# Mutations in a minibinder against a DUF5675 protein

The site on this DUF5675 domain-containing protein from Bacteroidota poses a mixed chemical problem. Its strands expose hydrophobic side chains among charged, mostly acidic ones, and nearby loops carry aromatic rings. A binder has to cover the nonpolar surface while leaving each charge either water or a polar partner.

Target sequence: MRLLIERMTDDTKQTIGRMFVLDEEDFSTHDCPVLELPWKENKRRVSCIPVGKYQVIKHRSRTFGNCFWVLDVPGRSEILIHKGNYHSNTLGCILPGIDLSDINQDGYVDVTASGDQMKKLLDLLPKKFELEIINGYAIQWNSKQE

Starting minibinder, 86 residues: NKEEEQEVLDLLQKYVSSNGRKSELKRKLQELIDRFPNSALLILHAMYLYFVREKRSNKYSRREKRRIEQVLEVLGEVYNEWIKRR

Predicted complex (target, then binder):
Amino acid sequence: MRLLIERMTDDTKQTIGRMFVLDEEDFSTHDCPVLELPWKENKRRVSCIPVGKYQVIKHRSRTFGNCFWVLDVPGRSEILIHKGNYHSNTLGCILPGIDLSDINQDGYVDVTASGDQMKKLLDLLPKKFELEIINGYAIQWNSKQE
Amino acid sequence: NKEEEQEVLDLLQKYVSSNGRKSELKRKLQELIDRFPNSALLILHAMYLYFVREKRSNKYSRREKRRIEQVLEVLGEVYNEWIKRR
Repeated sequence: MRLLIERMTDDTKQTIGRMFVLDEEDFSTHDCPVLELPWKENKRRVSCIPVGKYQVIKHRSRTFGNCFWVLDVPGRSEILIHKGNYHSNTLGCILPGIDLSDINQDGYVDVTASGDQMKKLLDLLPKKFELEIINGYAIQWNSKQE
Repeated sequence: NKEEEQEVLDLLQKYVSSNGRKSELKRKLQELIDRFPNSALLILHAMYLYFVREKRSNKYSRREKRRIEQVLEVLGEVYNEWIKRR
């Protein structure tokens, strides 16, 4: 079991993508929408993290409860996969949800029921696993750390 | 609107199972999205999420997965053109 995040869009305000729980043959056994900050050169508090592969462990946050900790992110500390419905709930962390809210205006897209999605992911994933983050076809930024 | 979304979905699904050209898909998608200006952004996001999910399923052949990737490429191009307000 491993995670894959495919980033779908980055409109300079937020990044929307899809997170997949993958088996050994790379088939999805579970998937959900995911919300991140936009790519801002990996700057702390304002950017999503670079594309690439990371080791992830189960963790308990004082603020967010049971979550995942993304290890060894260059230039960053305490990057979590945790509950939160809005991009403003994160300083570069990864927010999975059940669904997206309506995307019909000049505002922000939200995820719904992030706590319920976190519960599902914690039940499905082992104590330690790999996360891969890739850019989808609408992403025009190079989000690799150089 | 669900009817508008279904029209776009039907176009994209038909491409996956056909031998149609990617350039023709893009032209047809652009024409459809231009008919739904108030829904365009929502429809493009919904279609992208749908096909990213479909790409990772185990119900498609390798050929069909490559055509799904072409759908995603076209969706990305149309999305980027839309947000520039072309």

All structures and binding outcomes here are computed predictions, with no experimental measurement behind them. Each variant is compared with the parent, the best design up to that point. Residues belong to the binder unless identified as the target's.

## K55L

K55L, in helix 3, is predicted to diminish binding. K55 forms a salt bridge with target E6, whereas leucine finds no lasting contact. New packing elsewhere, on target Y137, W141 and N142, apparently does not compensate, and the parent keeps K55.

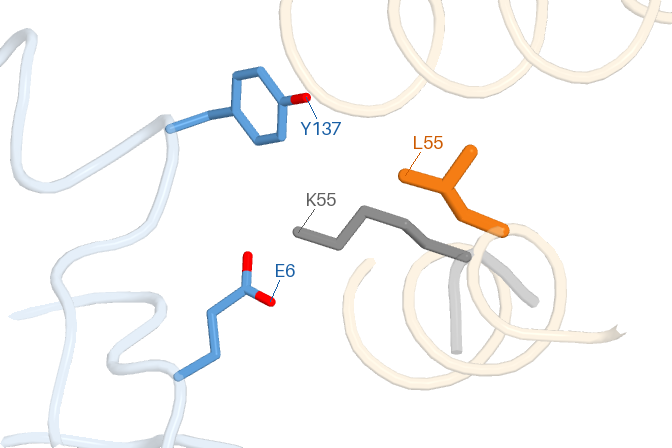
K55L beside target E6 and Y137, with the old side chain gray, the new one orange and target residues blue. In every panel, a dashed line is a polar contact in that particular model; the text counts only contacts that most of the models share.

## K55N and R56Y

Together, K55N and R56Y in helix 3 are predicted to be neutral. Both salt bridges to target E6 disappear, but Y56 hydrogen-bonds to that glutamate. It also preserves arginine's packing on target L4 and F20 and its backbone hydrogen bond with target S28. A broad side chain with a polar tip may therefore substitute for the charge pairs. The parent is unchanged.

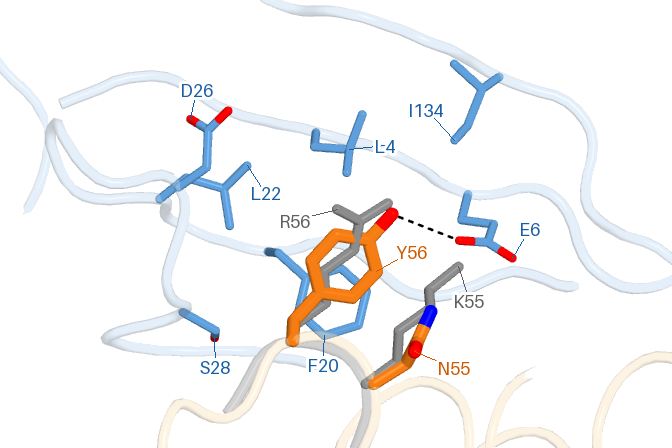
R56Y and K55N with target L4, E6, F20 and S28.

## L42V and H45V

The helix 3 pair L42V and H45V gives a predicted loss. Both positions lose their packing on target I103, and V42 only grazes target D102. V45 still meets target M8 but cannot reproduce histidine's hydrogen bond to target T9. Valine may be too short at either position, and neither mutation is kept.

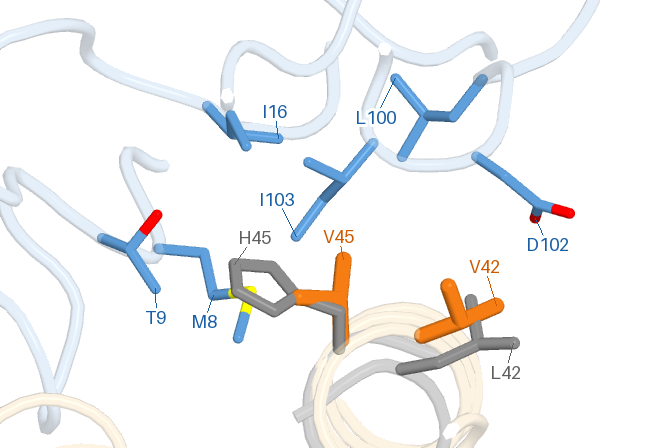
H45V and L42V near target M8, T9, D102 and I103.

## L72M

In helix 4, L72M is predicted to be deleterious. Either side chain rests against target Y137, although R56 loses its contact with target L4 in the variant. The local contacts offer no clear explanation, and L72 stays.

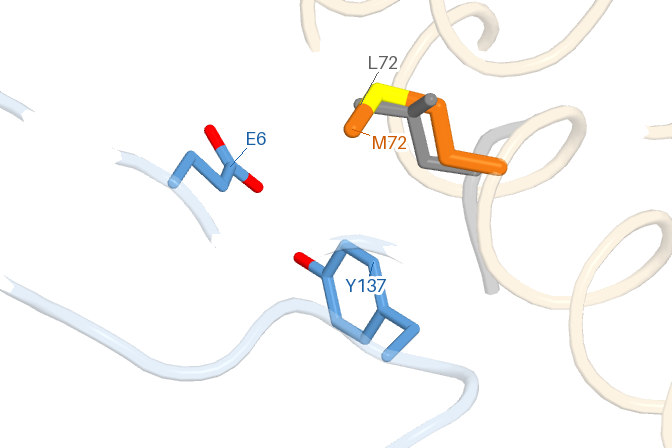
L72M with target E6 and Y137.

## L49V and K55E

Combining L49V and K55E in helix 3 is predicted to diminish binding. V49 retains target M8 and R18 but no longer reaches target L100. E55 hydrogen-bonds to target Y137 in place of lysine's salt bridge with target E6, which it could repel. H45 also loses target M8 and T9. This variant alone cannot separate the mutations, and the pair is dropped.

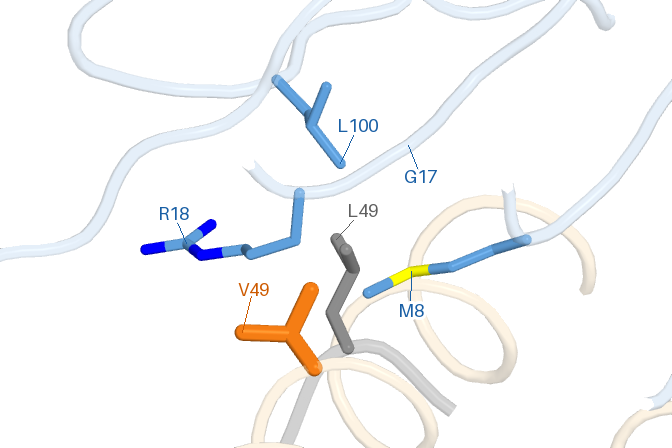
L49V among target M8, R18 and L100.

## R56V and E69M

R56V in helix 3 with E69M in helix 4 produces a large predicted loss. The variant cannot be placed reliably, so its contacts are unknown. In the parent, E69 only brushes target Y137, while R56 engages target L4, E6, F20 and S28. Valine's lack of reach and charge is a plausible but unisolated cause. The parent stands.

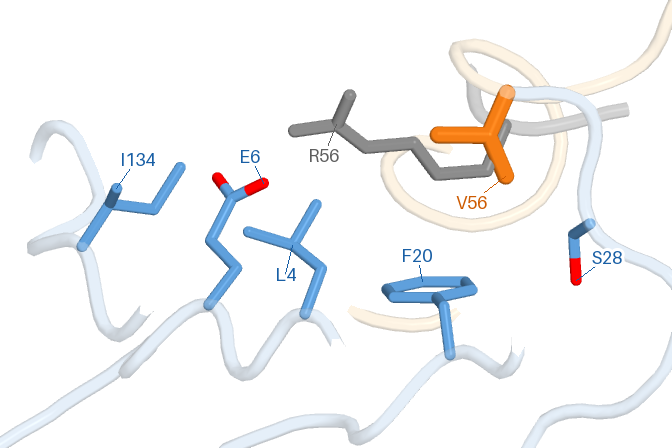
R56V with target L4, E6, F20 and S28.

## Y79L

Y79L, in helix 4, is predicted to be neutral. Leucine lies against target T9 as tyrosine does, suggesting that the ring is dispensable. L72 loses target Y137, while L42 gains target V109, I83 gains target T9, and R86 forms a salt bridge with target D11. These shifts may cancel out, and Y79 is retained.

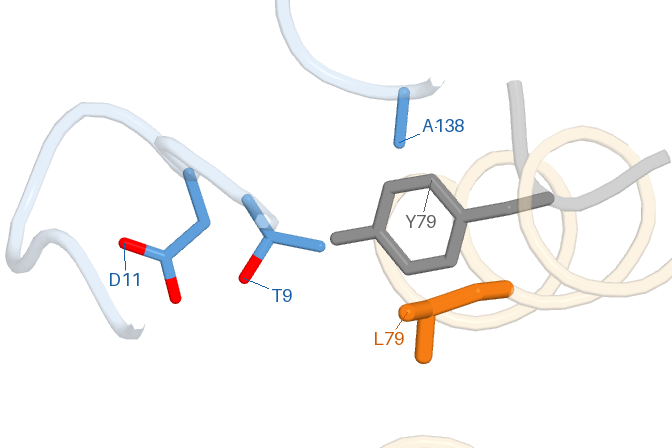
Y79L near target T9, D11 and A138.

## V52I and R56T

A predicted loss follows V52I and R56T in helix 3. No dependable binding geometry emerges. Isoleucine may crowd the spot where V52 meets target E6 and F20, and threonine is probably too short to replace arginine across target L4 and F20. Neither is carried forward.

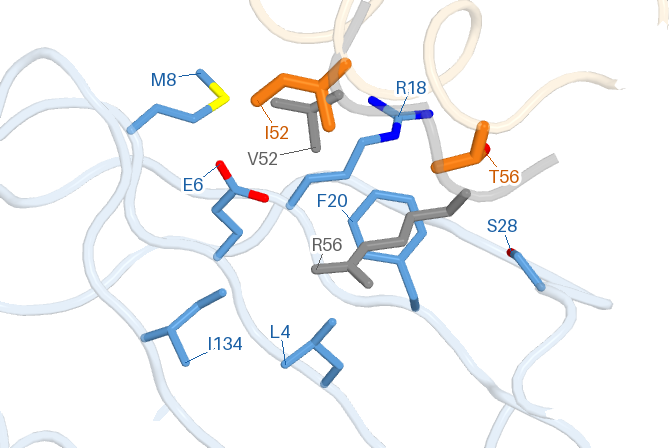
V52I and R56T with target L4, E6, M8 and F20.

## R56A and L72I

R56A in helix 3 and L72I in helix 4 are predicted to be strongly deleterious together. The complex is too uncertain for contacts to be read. Alanine removes the atoms that cover target L4 and F20 and pair with target E6, while isoleucine changes the branching beside target Y137. Either could contribute, and both are discarded.

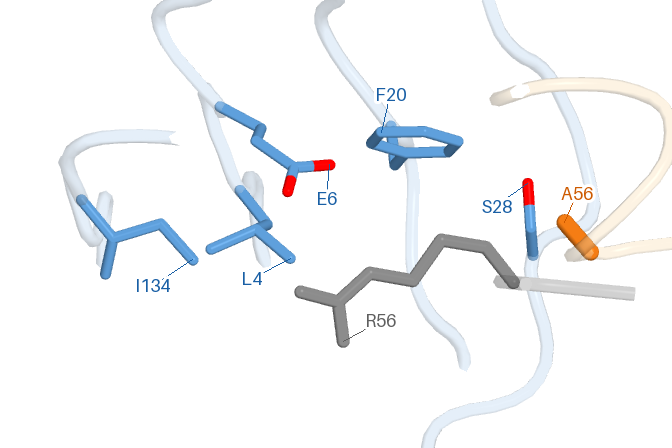
R56A beside target L4, E6, F20 and S28.

## R53W and R56K

Introducing R53W and R56K into helix 3 is predicted to diminish binding sharply. The binder's placement is unresolved. Tryptophan cannot supply R53's salt bridge to target D31, and lysine keeps R56's charge without its flat guanidinium group. A positive charge at position 56 seems insufficient in this combination, and both arginines remain.

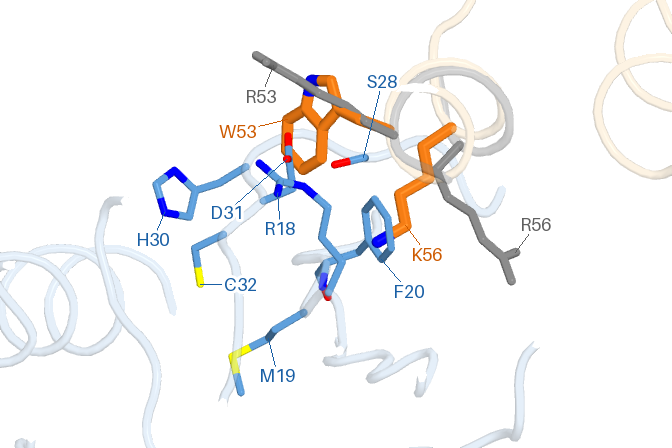
R53W and R56K, laid onto the parent's pose, near target R18, F20, S28 and D31.

## E69I and N80M

The helix 4 mutations E69I and N80M give a predicted loss. I69 settles against target Y137, and M80 against target D11 and N142. However, N80's hydrogen bond to the backbone of target A138 is gone, as is R56's contact with target L4. Nonpolar contact with polar residues may be a poor exchange for these, and the parent is retained.

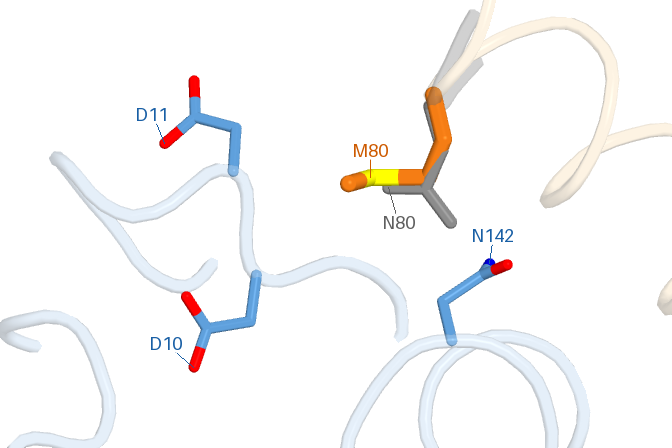
N80M near target D10, D11 and N142, with the parent laid onto the variant's pose.

## L49V

On its own, L49V in helix 3 is predicted to boost binding. Leucine touches target M8, R18 and L100, whereas valine touches only M8. H45 loses target M8 and T9, and E69 gains a hydrogen bond to target Y137. The smaller side chain may let the helices seat more comfortably. This result also implicates K55E in the earlier paired loss. The L49V variant becomes the parent.

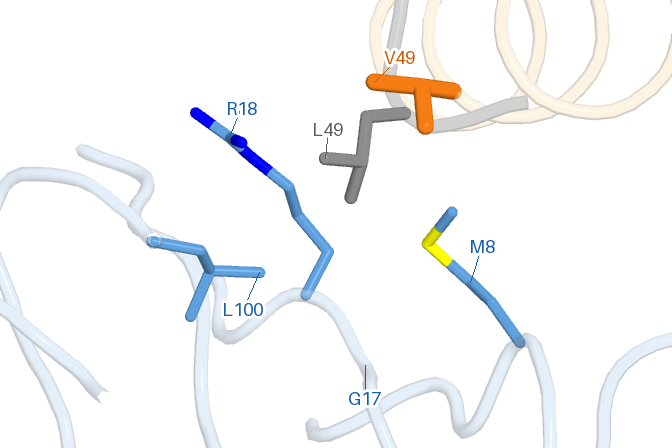
L49V with target M8, G17, R18 and L100.

## E5R and I83K

E5R in helix 1 and I83K in helix 4 yield a predicted gain. Position 5 has no persistent target contact before or after, and K83 makes only glancing contact with target D11, where I83 has no steady partner. The contacts explain little, though added positive charge may suit this acidic site. Both mutations are carried forward.

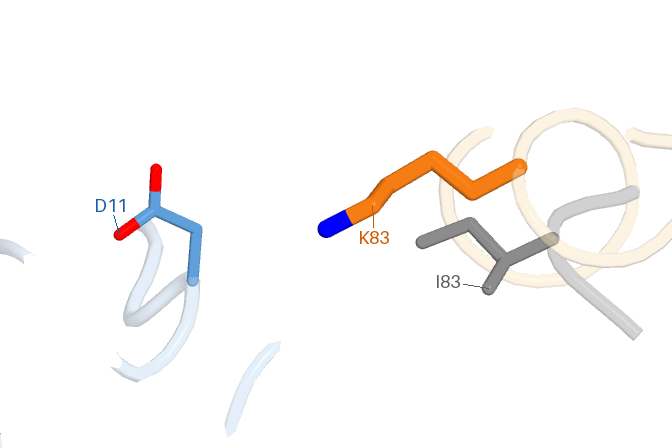
I83K beside target D11.

## V49L

The reversion V49L in helix 3 is predicted to be strongly deleterious. In this parent, V49 contacts target M8 and R18, and leucine adds target P33 and L100. L41 and L42 also reach target V109, and H45 regains its hydrogen bond to target T9, but R56 loses its backbone bond with target S28. The extra bulk may shift the helix unfavorably despite the wider contact. V49 stays.

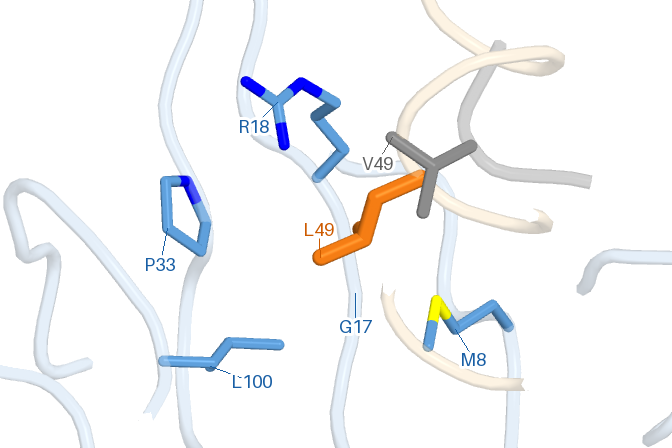
V49L among target M8, R18, P33 and L100.

## G76A and N80H

A large predicted loss accompanies G76A and N80H in helix 4. Alanine presses on target Y137 and A138, which glycine only skims. H80 keeps the hydrogen bond to target A138's backbone and the contact with target W141, adding packing on target A138 and N142. No lost contact explains the result, though crowding is possible. Neither mutation is adopted.

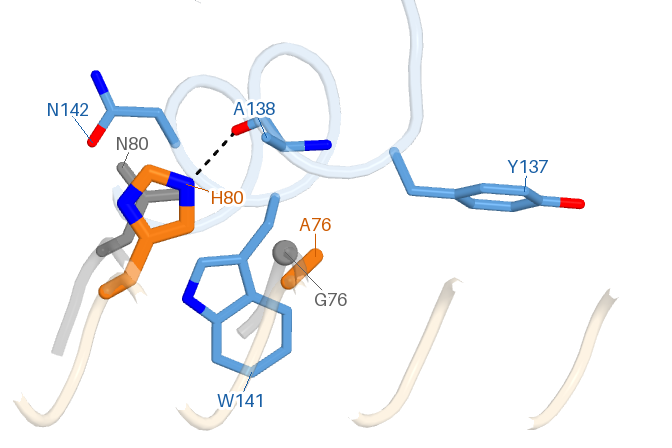
N80H and G76A with target Y137, A138, W141 and N142.

## S57W and E69Y

S57W, in the loop after helix 3, and E69Y, in helix 4, are together predicted to diminish binding greatly. In the parent, S57 lightly touches target F27, and E69 both lies against and hydrogen-bonds to target Y137. The variant has no trustworthy bound arrangement, so a clash from either large ring remains conjecture. The parent is unchanged.

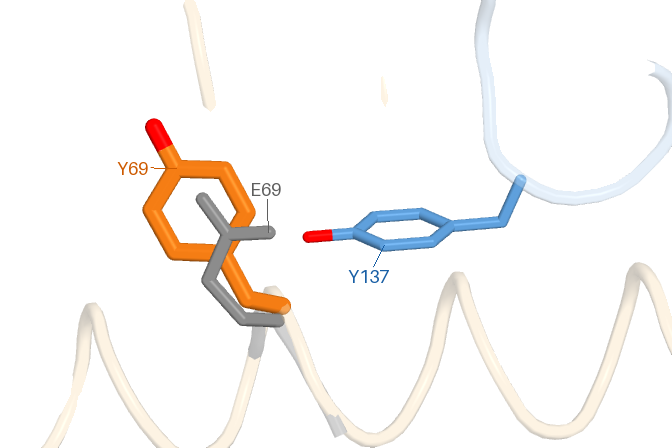
E69Y, laid onto the parent's pose, beside target Y137.

## Y48L and N80Q

The combination of Y48L in helix 3 and N80Q in helix 4 is predicted to be beneficial. L48 gives up tyrosine's packing on target M8 and hydrogen bond to target Y137's backbone, leaving only marginal contacts. Q80 preserves the bond to target A138's backbone and leans on target Q140 instead of W141.

Elsewhere, H45 gains packing on target T9 and I16 and a hydrogen bond to T9, while E69 loses its bond to target Y137 and E77 leaves target W141. The benefit may come from this reseating, but neither mutation can be credited alone. Both are kept.

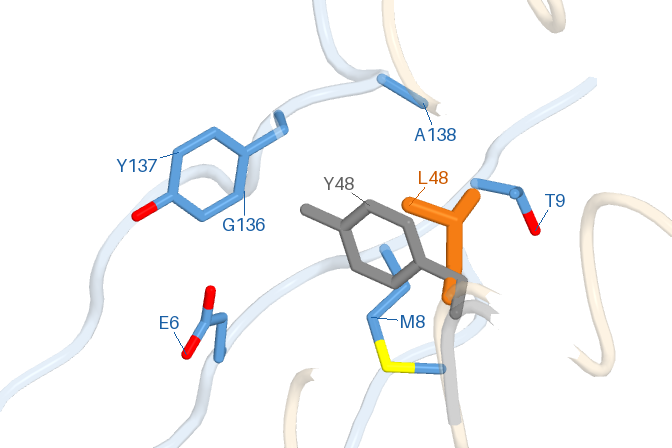
Y48L near target M8, T9, Y137 and A138.

## R53A and G76A

R53A in helix 3 with G76A in helix 4 gives a large predicted loss. A53 still touches target F20 and avoids the like charge of target R18, but forfeits the salt bridge with target D31. A76 again presses on target Y137 and A138. V52 gains target R18, and R56 loses its backbone bond with target S28. Both variants containing G76A fare badly, hinting at limited room, though it is never tested alone. The parent stands.

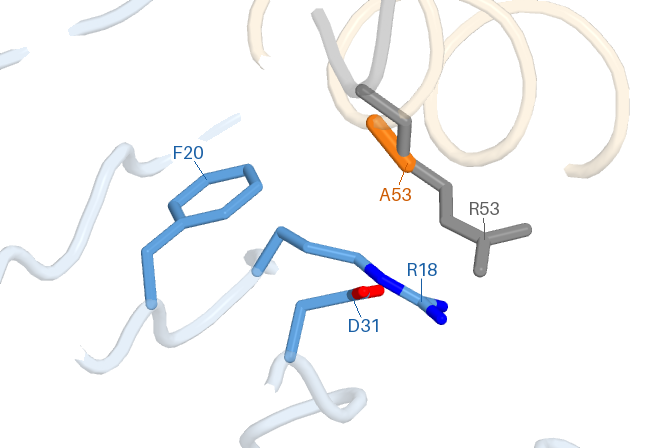
R53A with target R18, F20 and D31.

## The design with E5R, Y48L, L49V, N80Q and I83K

The best design overall carries these five mutations. It shows a large predicted gain over the start, with a confidently modelled interface.

Final sequence: NKEERQEVLDLLQKYVSSNGRKSELKRKLQELIDRFPNSALLILHAMLVYFVREKRSNKYSRREKRRIEQVLEVLGEVYQEWKKRR

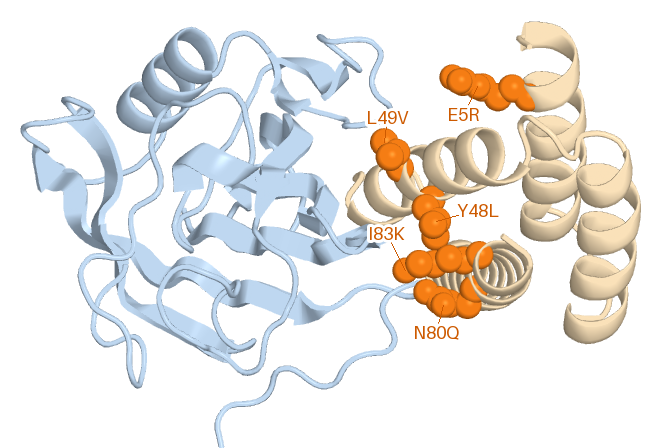
The whole final complex, with the target pale blue, the binder pale orange and side chains that differ from the start as orange spheres.

## What this target wants from a binder

The predictions favor a helix 3 with compact hydrophobic residues in the middle and polar groups on either side. V49 and V52 cover target M8, with V52 also meeting target E6 and F20, and H45 hydrogen-bonds to target T9. R53 pairs with target D31, and K55 and R56 with target E6. Position 56 appears to need a long, flat, polar-tipped side chain over target L4 and F20: arginine serves, as does tyrosine alongside N55.

On helix 4, the favored design places L72 and E73 against target Y137, an amide at position 80 on the backbone of target A138, and K83 in a salt bridge with target D10. Position 79 accepts tyrosine or leucine against target T9. L48 with Q80, and R5 with K83, are supported only as pairs.

The predictions disfavor leucine at 49, leucine or glutamate at 55, and methionine at 72. Paired mutations also argue against shortening residues 42, 45 or 56, removing R53, enlarging G76, or placing large rings at 57 and 69. On this surface, additional contact often fails to improve predicted binding, particularly when a backbone hydrogen bond is lost in exchange.